Target: a copper chaperone from Actinomycetota (possibly one domain of a longer protein): MHGRRALSADRHPVEPGPVFDGAPVSSAPMALRSETLHISGIRCERCVNRLAAALRGHEGLESANANLMGQVTVEFDDEQTSRDELVTAMAKSGFREI

Starting design, a minibinder: MKIDEKEVEKEVEKILEKYGKKEKNLDKIEKDFEKWLKKKYPDYKVLSAEAFKDEDGKGVLIVGVIPKDQPDNFIKAEFFEFEIELED

This is the structural model for those sequences.
Amino acid sequence: MHGRRALSADRHPVEPGPVFDGAPVSSAPMALRSETLHISGIRCERCVNRLAAALRGHEGLESANANLMGQVTVEFDDEQTSRDELVTAMAKSGFREI
Amino acid sequence: MKIDEKEVEKEVEKILEKYGKKEKNLDKIEKDFEKWLKKKYPDYKVLSAEAFKDEDGKGVLIVGVIPKDQPDNFIKAEFFEFEIELED
Repeated sequence: MHGRRALSADRHPVEPGPVFDGAPVSSAPMALRSETLHISGIRCERCVNRLAAALRGHEGLESANANLMGQVTVEFDDEQTSRDELVTAMAKSGFREI
Repeated sequence: MKIDEKEVEKEVEKILEKYGKKEKNLDKIEKDFEKWLKKKYPDYKVLSAEAFKDEDGKGVLIVGVIPKDQPDNFIKAEFFEFEIELED
């Protein structure tokens, strides 16, 4: 499935609870972990689109980028998810780690 | 500014008329489309673009874009896909 133009891909702005004021500006934001994974099954841009759809909405995943050489770079919050969970999510859609 | 799918479709048809629906022209078709898209929608950047013949013998043009002020991120990109009935 092509996701029907990806129109529904990213629109869920869940507003956080009240932003407390007067807090110091935190200089210790949650660190995103960056991993480059080697994934089979990425042969064309249609595959990249399918992979994007498989990963959309995965809690803790902040960004993903892929190339046709099978390299997938993910940035995620390691308190919410892990590389192994991302690999599992991709495998469910037929994209396996090499 | 939002990308108007009908205007995109019209331009794809115009480019197809210019080159013809042949596999050998798919690269030229993709390049012209990408150039037009960057000109028509300068606030967007192209993350990925490809035109190819699929396993069923149909031409496919697919392009992924995101606003220029966003980091590269394919899970937030907008993808356009067009099927081209190749002549041959």

Every structure and every binding outcome below is computed from models of the two proteins together; none has been measured.

## Variant 1: E81Y

The first substitution is E81Y, in the binder's third strand. In the starting design, the first incumbent, E81 forms a salt bridge with the target's R46. The change is expected to reduce affinity, so the starting design stays the incumbent. The model cannot place Y81 with confidence. A likely reason is charge: tyrosine is neutral and cannot replace the ion pair with R46.

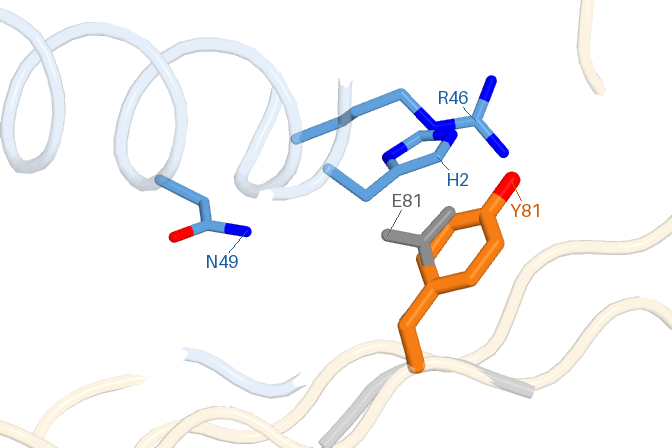
E81Y laid onto the earlier design's pose, with the old side chain in gray, the new one in orange and the target's H2, R46 and N49 in blue. Dashes in these pictures mark polar contacts in a single prediction; the discussion ignores those that don't recur across predictions.

## Variant 2: E50G with F79W

Two substitutions arrive together. E50, in the first strand, packs on the target's E45 and hydrogen-bonds to its backbone, but also holds its negative charge close to that acid. F79, in the third strand, packs on the target's N49. The pair is predicted to stabilize the complex, and it becomes the incumbent. G50 now only grazes E45, while W79 covers both V48 and N49. Relief of the like-charge clash and the larger aromatic surface could each contribute; this pairing cannot separate them.

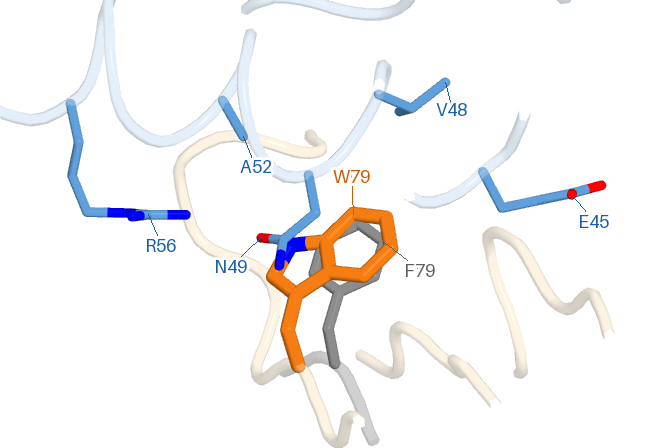
F79W beside the target's E45, V48, N49, A52 and R56.

## Variant 3: D72K with E81D

D72 sits in the binder's loop, where its backbone hydrogen-bonds to the target's N65. E81 again starts from its salt bridge with R46. With D72K and E81D together, the design is far less likely to bind, by the model, and the incumbent stands. Neither new residue has a reliable placement. Aspartate keeps the negative charge but is shorter, so it may not reach R46 as well; lysine reverses the charge at 72. The contacts do not say which matters more.

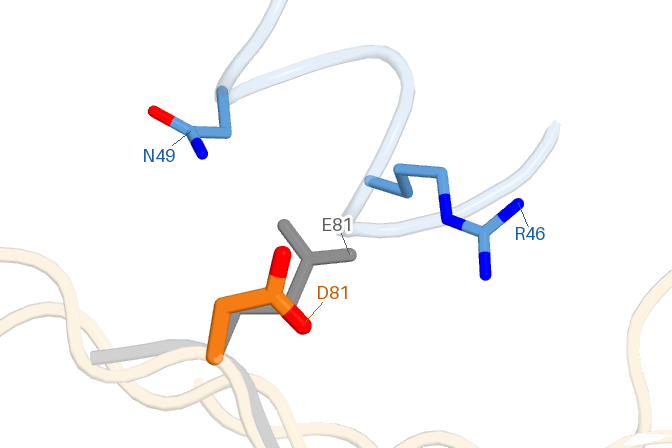
E81D laid onto the earlier design's pose, near the target's R46 and N49.

## Variant 4: F74Y

F74, in the loop, packs on the target's V48, N65 and A66, and its backbone hydrogen-bonds with that of A64. F74Y leaves predicted affinity essentially unchanged, and the incumbent is kept. Y74 retains the backbone bond and the packing on V48 and N65. It loses the packing on A66 but gains a side-chain hydrogen bond to that residue's backbone. The new polar contact may roughly offset the lost packing.

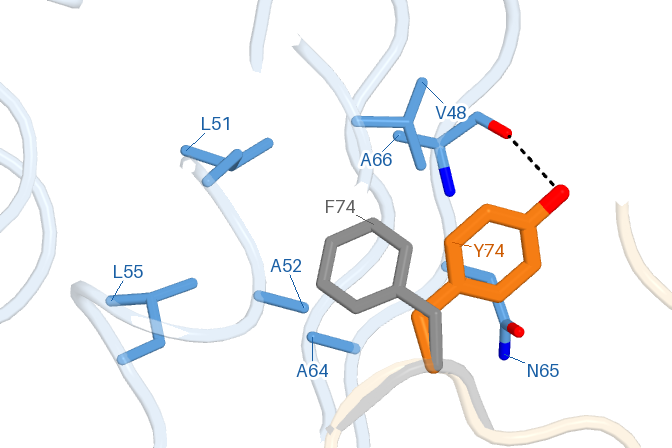
F74Y among the target's V48, L51, A52, L55, A64, N65 and A66.

## Variant 5: F74L with I75E

F74L is joined by I75E at the next loop position. I75 packs on the target's A52, L55, L61 and S63, and its backbone hydrogen-bonds to R56. Together the substitutions are predicted to destabilize the complex severely, and neither is carried forward. The model offers no dependable position for either side chain. Glutamate is charged, and probably poorly suited to a site lined largely by nonpolar residues, though this variant alone cannot assign the blame.

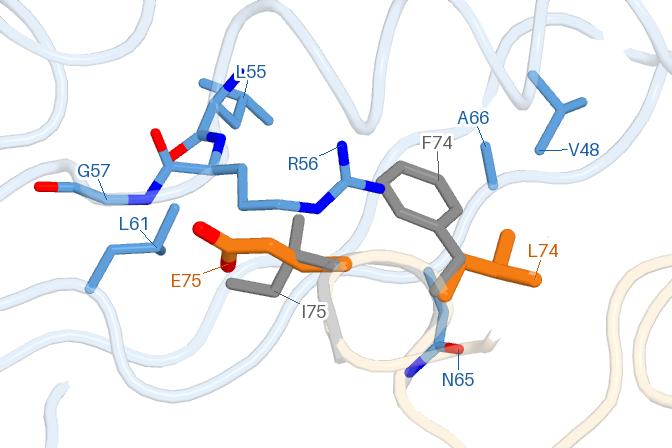
F74L and I75E laid onto the earlier design's pose, with the target's V48, L55, R56, G57, L61, N65 and A66.

## Variant 6: G50F with I75L

G50F puts a large aromatic where glycine merely grazes the target's E45. I75L exchanges one aliphatic side chain for another of equal size but different branching, at the site touching A52, L55, L61 and S63. The pair is expected to reduce affinity greatly, leaving the incumbent in place. No confident contacts remain to compare at either position. Bulk at 50 and altered shape at 75 are both plausible causes, and they are not separated here.

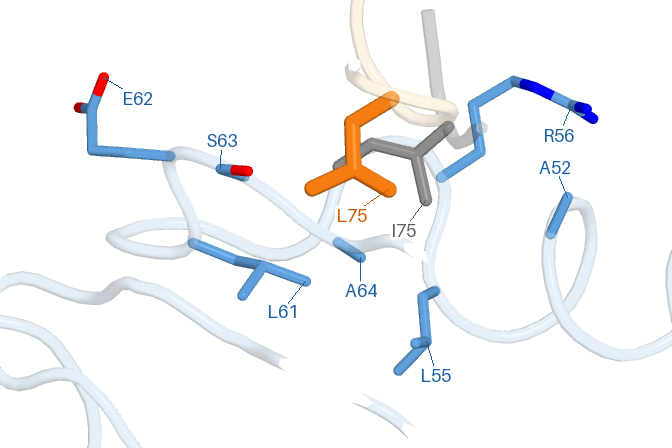
I75L near the target's A52, L55, R56, L61, E62, S63 and A64.

## Variant 7: G50S with N73D

G50S is a small polar substitution beside E45. N73, in the loop, is busier: its side chain hydrogen-bonds to the backbone of the target's E62 and A64 and packs on S63, while its own backbone bonds to N65. By the model, this variant is much less likely to bind, and it is set aside. Neither replacement is placed reliably. Aspartate matches asparagine in size but brings a negative charge in place of a neutral amide, which may disrupt those hydrogen bonds.

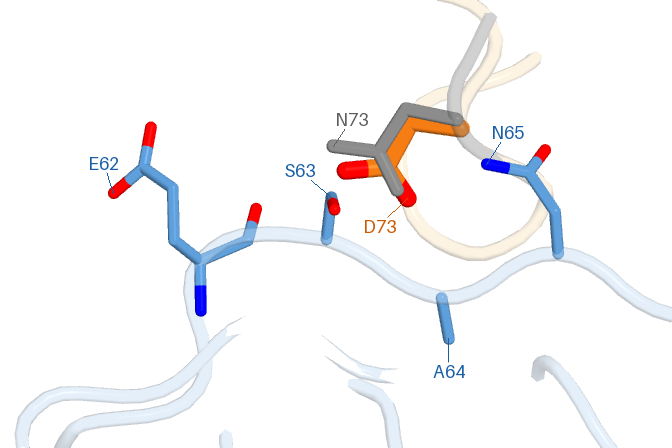
N73D laid onto the earlier design's pose, with the target's E62, S63, A64 and N65.

## Variant 8: N73S with W79I

N73S changes the same hydrogen-bonding asparagine, and W79I replaces the tryptophan that packs on the target's V48 and N49. The combination is predicted to destabilize the complex by a wide margin; the incumbent is unchanged. The model settles on no trustworthy arrangement for S73 or I79. Serine is polar but shorter than asparagine, and isoleucine lacks tryptophan's broad aromatic surface. Either loss could matter.

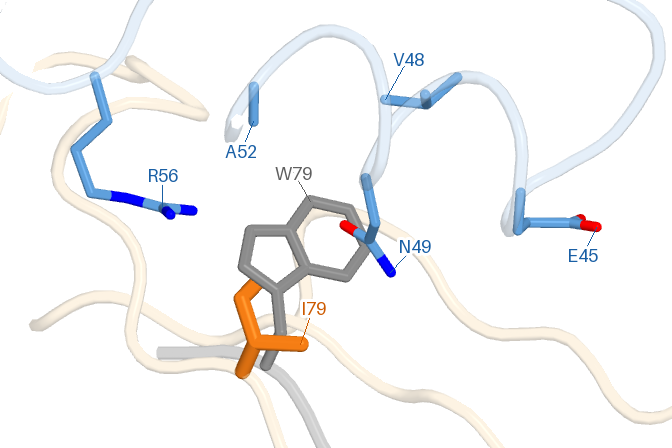
W79I beside the target's E45, V48, N49, A52 and R56.

## Variant 9: I75P with W79F

I75P alters the loop residue that packs on A52, L55, L61 and S63 and bonds through its backbone to R56. W79F returns position 79 to the starting design's phenylalanine. Affinity is expected to drop sharply, and the incumbent remains. Both residues lack a confident placement. Proline's rigid ring may not suit this loop. Phenylalanine was at least compatible with a modeled interface in the starting design, which makes proline the likelier problem, but not a proven one.

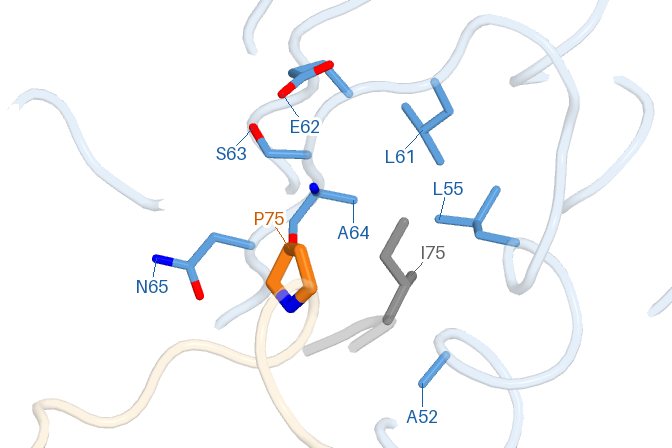
I75P with the target's A52, L55, L61, E62, S63, A64 and N65.

## Variant 10: F74L

F74L now appears alone. The phenylalanine it replaces packs on the target's V48, N65 and A66 and shares a backbone hydrogen bond with A64. This variant is more likely to bind, by the model, and becomes the incumbent. L74 keeps all those contacts and adds packing on A64. The smaller, aliphatic side chain may fit this patch better. The result also points to I75E as the damaging half of variant 5, since F74L by itself is favorable.

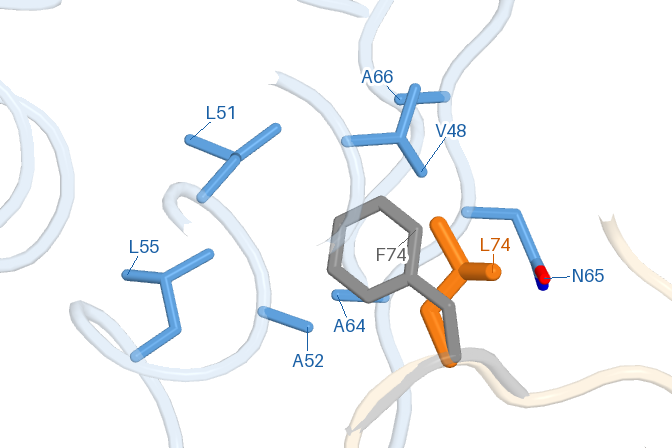
F74L among the target's V48, L51, A52, L55, A64, N65 and A66.

## Variant 11: F52N with I62E

F52, in the first strand, packs on the target's C44. I62, in the second, packs on E45, R46 and N49. F52N and I62E make both positions polar. The pair is predicted to stabilize the complex strongly, and it is carried forward as the incumbent. N52 hydrogen-bonds to E45; the binder's E62 keeps its predecessor's packing and adds a hydrogen bond to N49. Polar side chains probably suit this polar, charged helix face better, though the credit is shared.

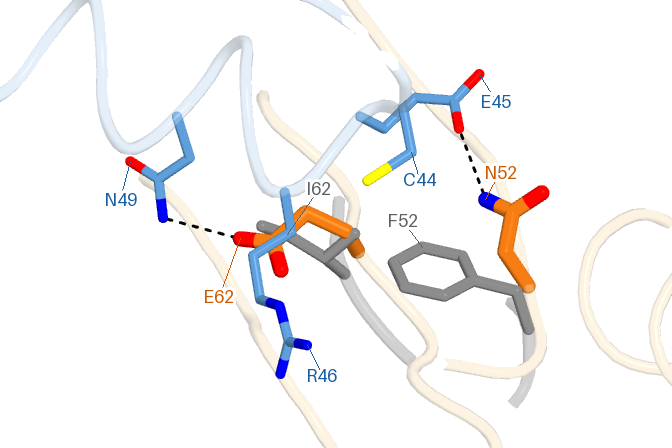
F52N and I62E facing the target's C44, E45, R46 and N49.

## Variant 12: N52A

N52A tests the new asparagine by itself, removing the side chain that hydrogen-bonds to the target's E45. It is expected to reduce affinity greatly, so N52 stays. The binder's A52 makes no steady contact. Nearby, S48 picks up a hydrogen bond to E45 and the binder's E62 a salt bridge with R46, while V60 loses its packing on R46, E62 its packing on E45, and I75 its packing on the target's A52. Alanine's side chain cannot hydrogen-bond, and the gains elsewhere apparently do not compensate.

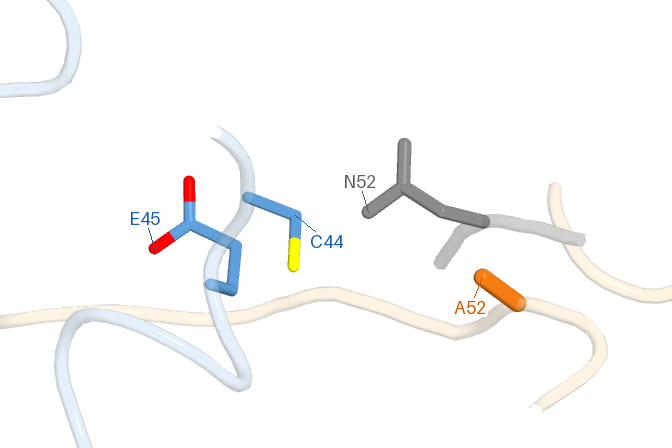
N52A near the target's C44 and E45.

## Variant 13: G50A with L74I

G50A adds a single methyl group beside E45. L74I reshapes the side chain that packs on V48, A64, N65 and A66. Together they make binding far less likely, by the model, and the incumbent holds. A50 packs on E45; I74 gives up A66 for A52 but keeps its backbone bond to A64. S48 gains a hydrogen bond to E45 and the binder's E62 a salt bridge with R46, yet N52 loses its bond to E45 and E62 its packing there. Even slight bulk at 50 may disturb the neighboring polar contacts.

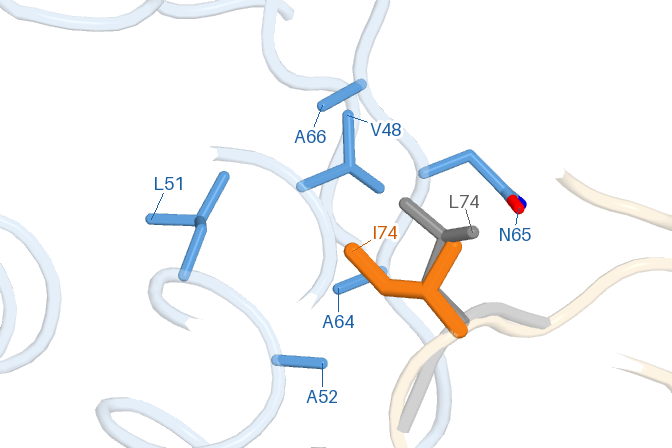
L74I with the target's V48, L51, A52, A64, N65 and A66.

## Variant 14: K76L with E81D

K76, in the loop, forms a salt bridge with the target's E62. E81 now lies only lightly against R46 and N49. Substituting K76L and E81D is predicted to destabilize the complex severely, and both are dropped. Neither new side chain can be positioned with confidence. Leucine has no charge to pair with the target's acid, which is a reasonable explanation, but E81D is present too and its share is unknown.

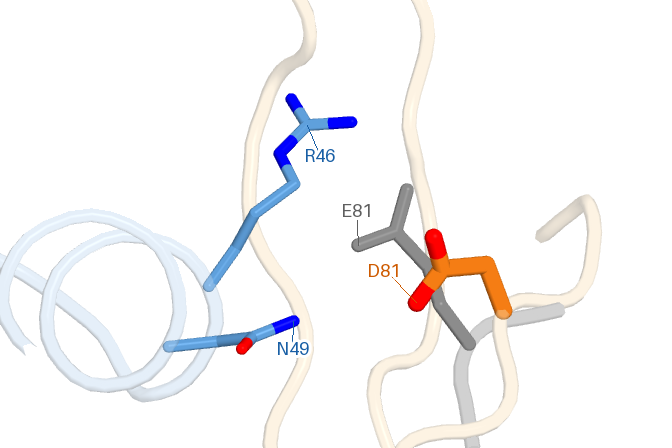
E81D laid onto the earlier design's pose, near the target's R46 and N49.

## Variant 15: E62H with E81Y

The binder's E62 packs on E45, R46 and N49 and hydrogen-bonds to N49; E81 touches R46 and N49 lightly. E62H and E81Y together are expected to reduce affinity, and the incumbent stays. H62 retains the packing but not the hydrogen bond, and Y81 only brushes N49. S48 gains a bond to E45 and K76 packs on the target's E62, but N52 loses its bond to E45, I75 leaves A52, and W79 moves from V48 to A52. Both substitutions remove a negative charge near R46, a likely cost.

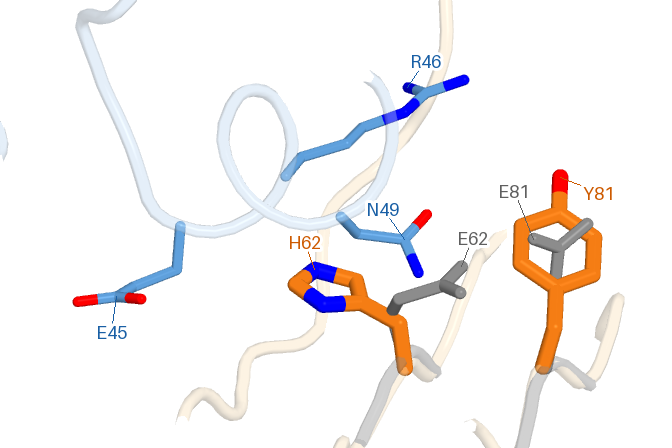
E62H and E81Y, with the old binder laid onto the new pose, beside the target's E45, R46 and N49.

## Variant 16: G50S with L74F

G50S returns beside E45, and L74F restores the phenylalanine to the patch around V48, A64, N65 and A66. The pair is much less likely to bind, by the model, and is not adopted. The whole pose shifts. S50 packs on E45, and F74 keeps V48, A66 and the backbone bond to A64. S48 gains a hydrogen bond to E45, but N52 loses its own, D54 loses its salt bridge with R46, and the binder's E62 no longer packs on E45. Phenylalanine was tolerated earlier, so the added bulk at 50 may contribute.

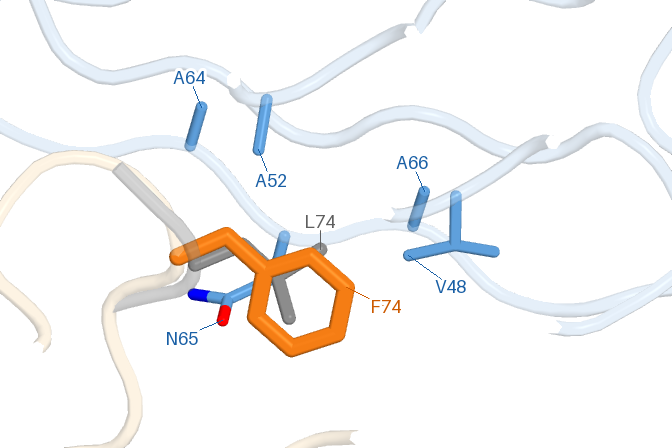
L74F with the target's V48, A52, A64, N65 and A66.

## Variant 17: S48H with E83W

S48, in the first strand, lightly touches the target's E45 and V48; E83, in the third, lightly touches R46. S48H and E83W enlarge both. The result is a predicted large loss of affinity, and the incumbent is retained. H48 actually gains contacts, packing on E45 and V48 and hydrogen-bonding to E45, while W83 still only skims R46. W79 reaches A52, but the binder's E62 loses its packing on E45 and its bond to N49. The larger side chains may cost more at E62 than they add locally.

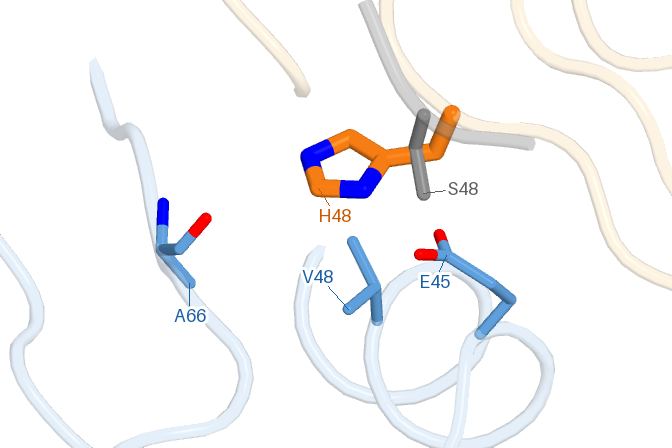
S48H near the target's E45, V48 and A66.

## Variant 18: E55K with E81L

E55, in a loop, makes no steady contact with the target, and E81 lies lightly against R46 and N49. E55K and E81L are together predicted to destabilize the complex strongly, so the incumbent is unchanged. K55 still touches nothing steadily, and L81 grazes only N49. V60 loses its packing on R46, and the binder's E62 its packing on E45. Less negative charge around R46 may be unfavorable, but these modest contact changes do not fully explain so large a drop.

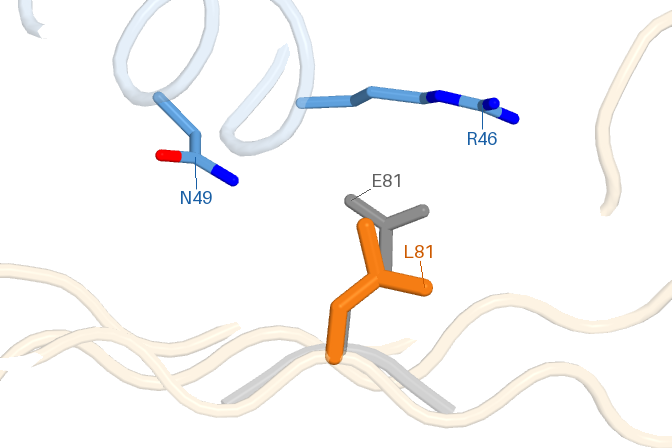
E81L beside the target's R46 and N49.

## The best design

The best design overall is variant 11, which differs from the start by E50G, F52N, I62E, F74L and F79W and is predicted to bind far better: MKIDEKEVEKEVEKILEKYGKKEKNLDKIEKDFEKWLKKKYPDYKVLSAGANKDEDGKGVLEVGVIPKDQPDNLIKAEWFEFEIELED

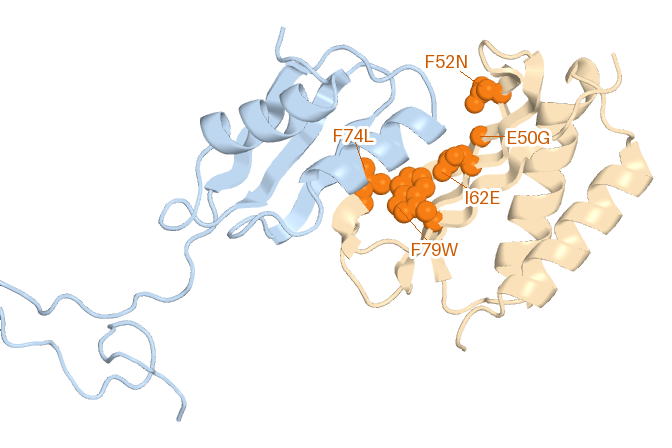
The whole complex, with the target in pale blue, the binder in pale orange and the side chains that differ from the start as orange spheres.

## What this target wants from a binder

The predictions favor two kinds of chemistry. Against the helix around E45, R46 and N49, they favor polar side chains: asparagine at 52, whose value is isolated by N52A, and glutamate at 62. D54 pairs with R46 and was never varied. At 81, glutamate is the safest choice: tyrosine alone looks worse, and every other change there came in a losing pair.

Against V48, A64 and A66, a modest aliphatic at 74 is favored. Leucine beats phenylalanine in a direct comparison, and tyrosine roughly equals phenylalanine. Isoleucine at 75 suits the pocket formed by A52, L55 and L61; glutamate there looks harmful, while leucine and proline failed only in pairs. N73 and K76 appear worth keeping for their hydrogen bonds and salt bridge, and tryptophan at 79 for its packing, though none of these was tested alone.

Keep glycine at 50: alanine, serine and phenylalanine all appeared in losing pairs. Avoid bulk beside E45, charge in the pocket at 75, and loss of negative charge near R46. Finally, do not judge a substitution by its own new contacts: several gained some locally while the neighboring network, and the predicted affinity, declined.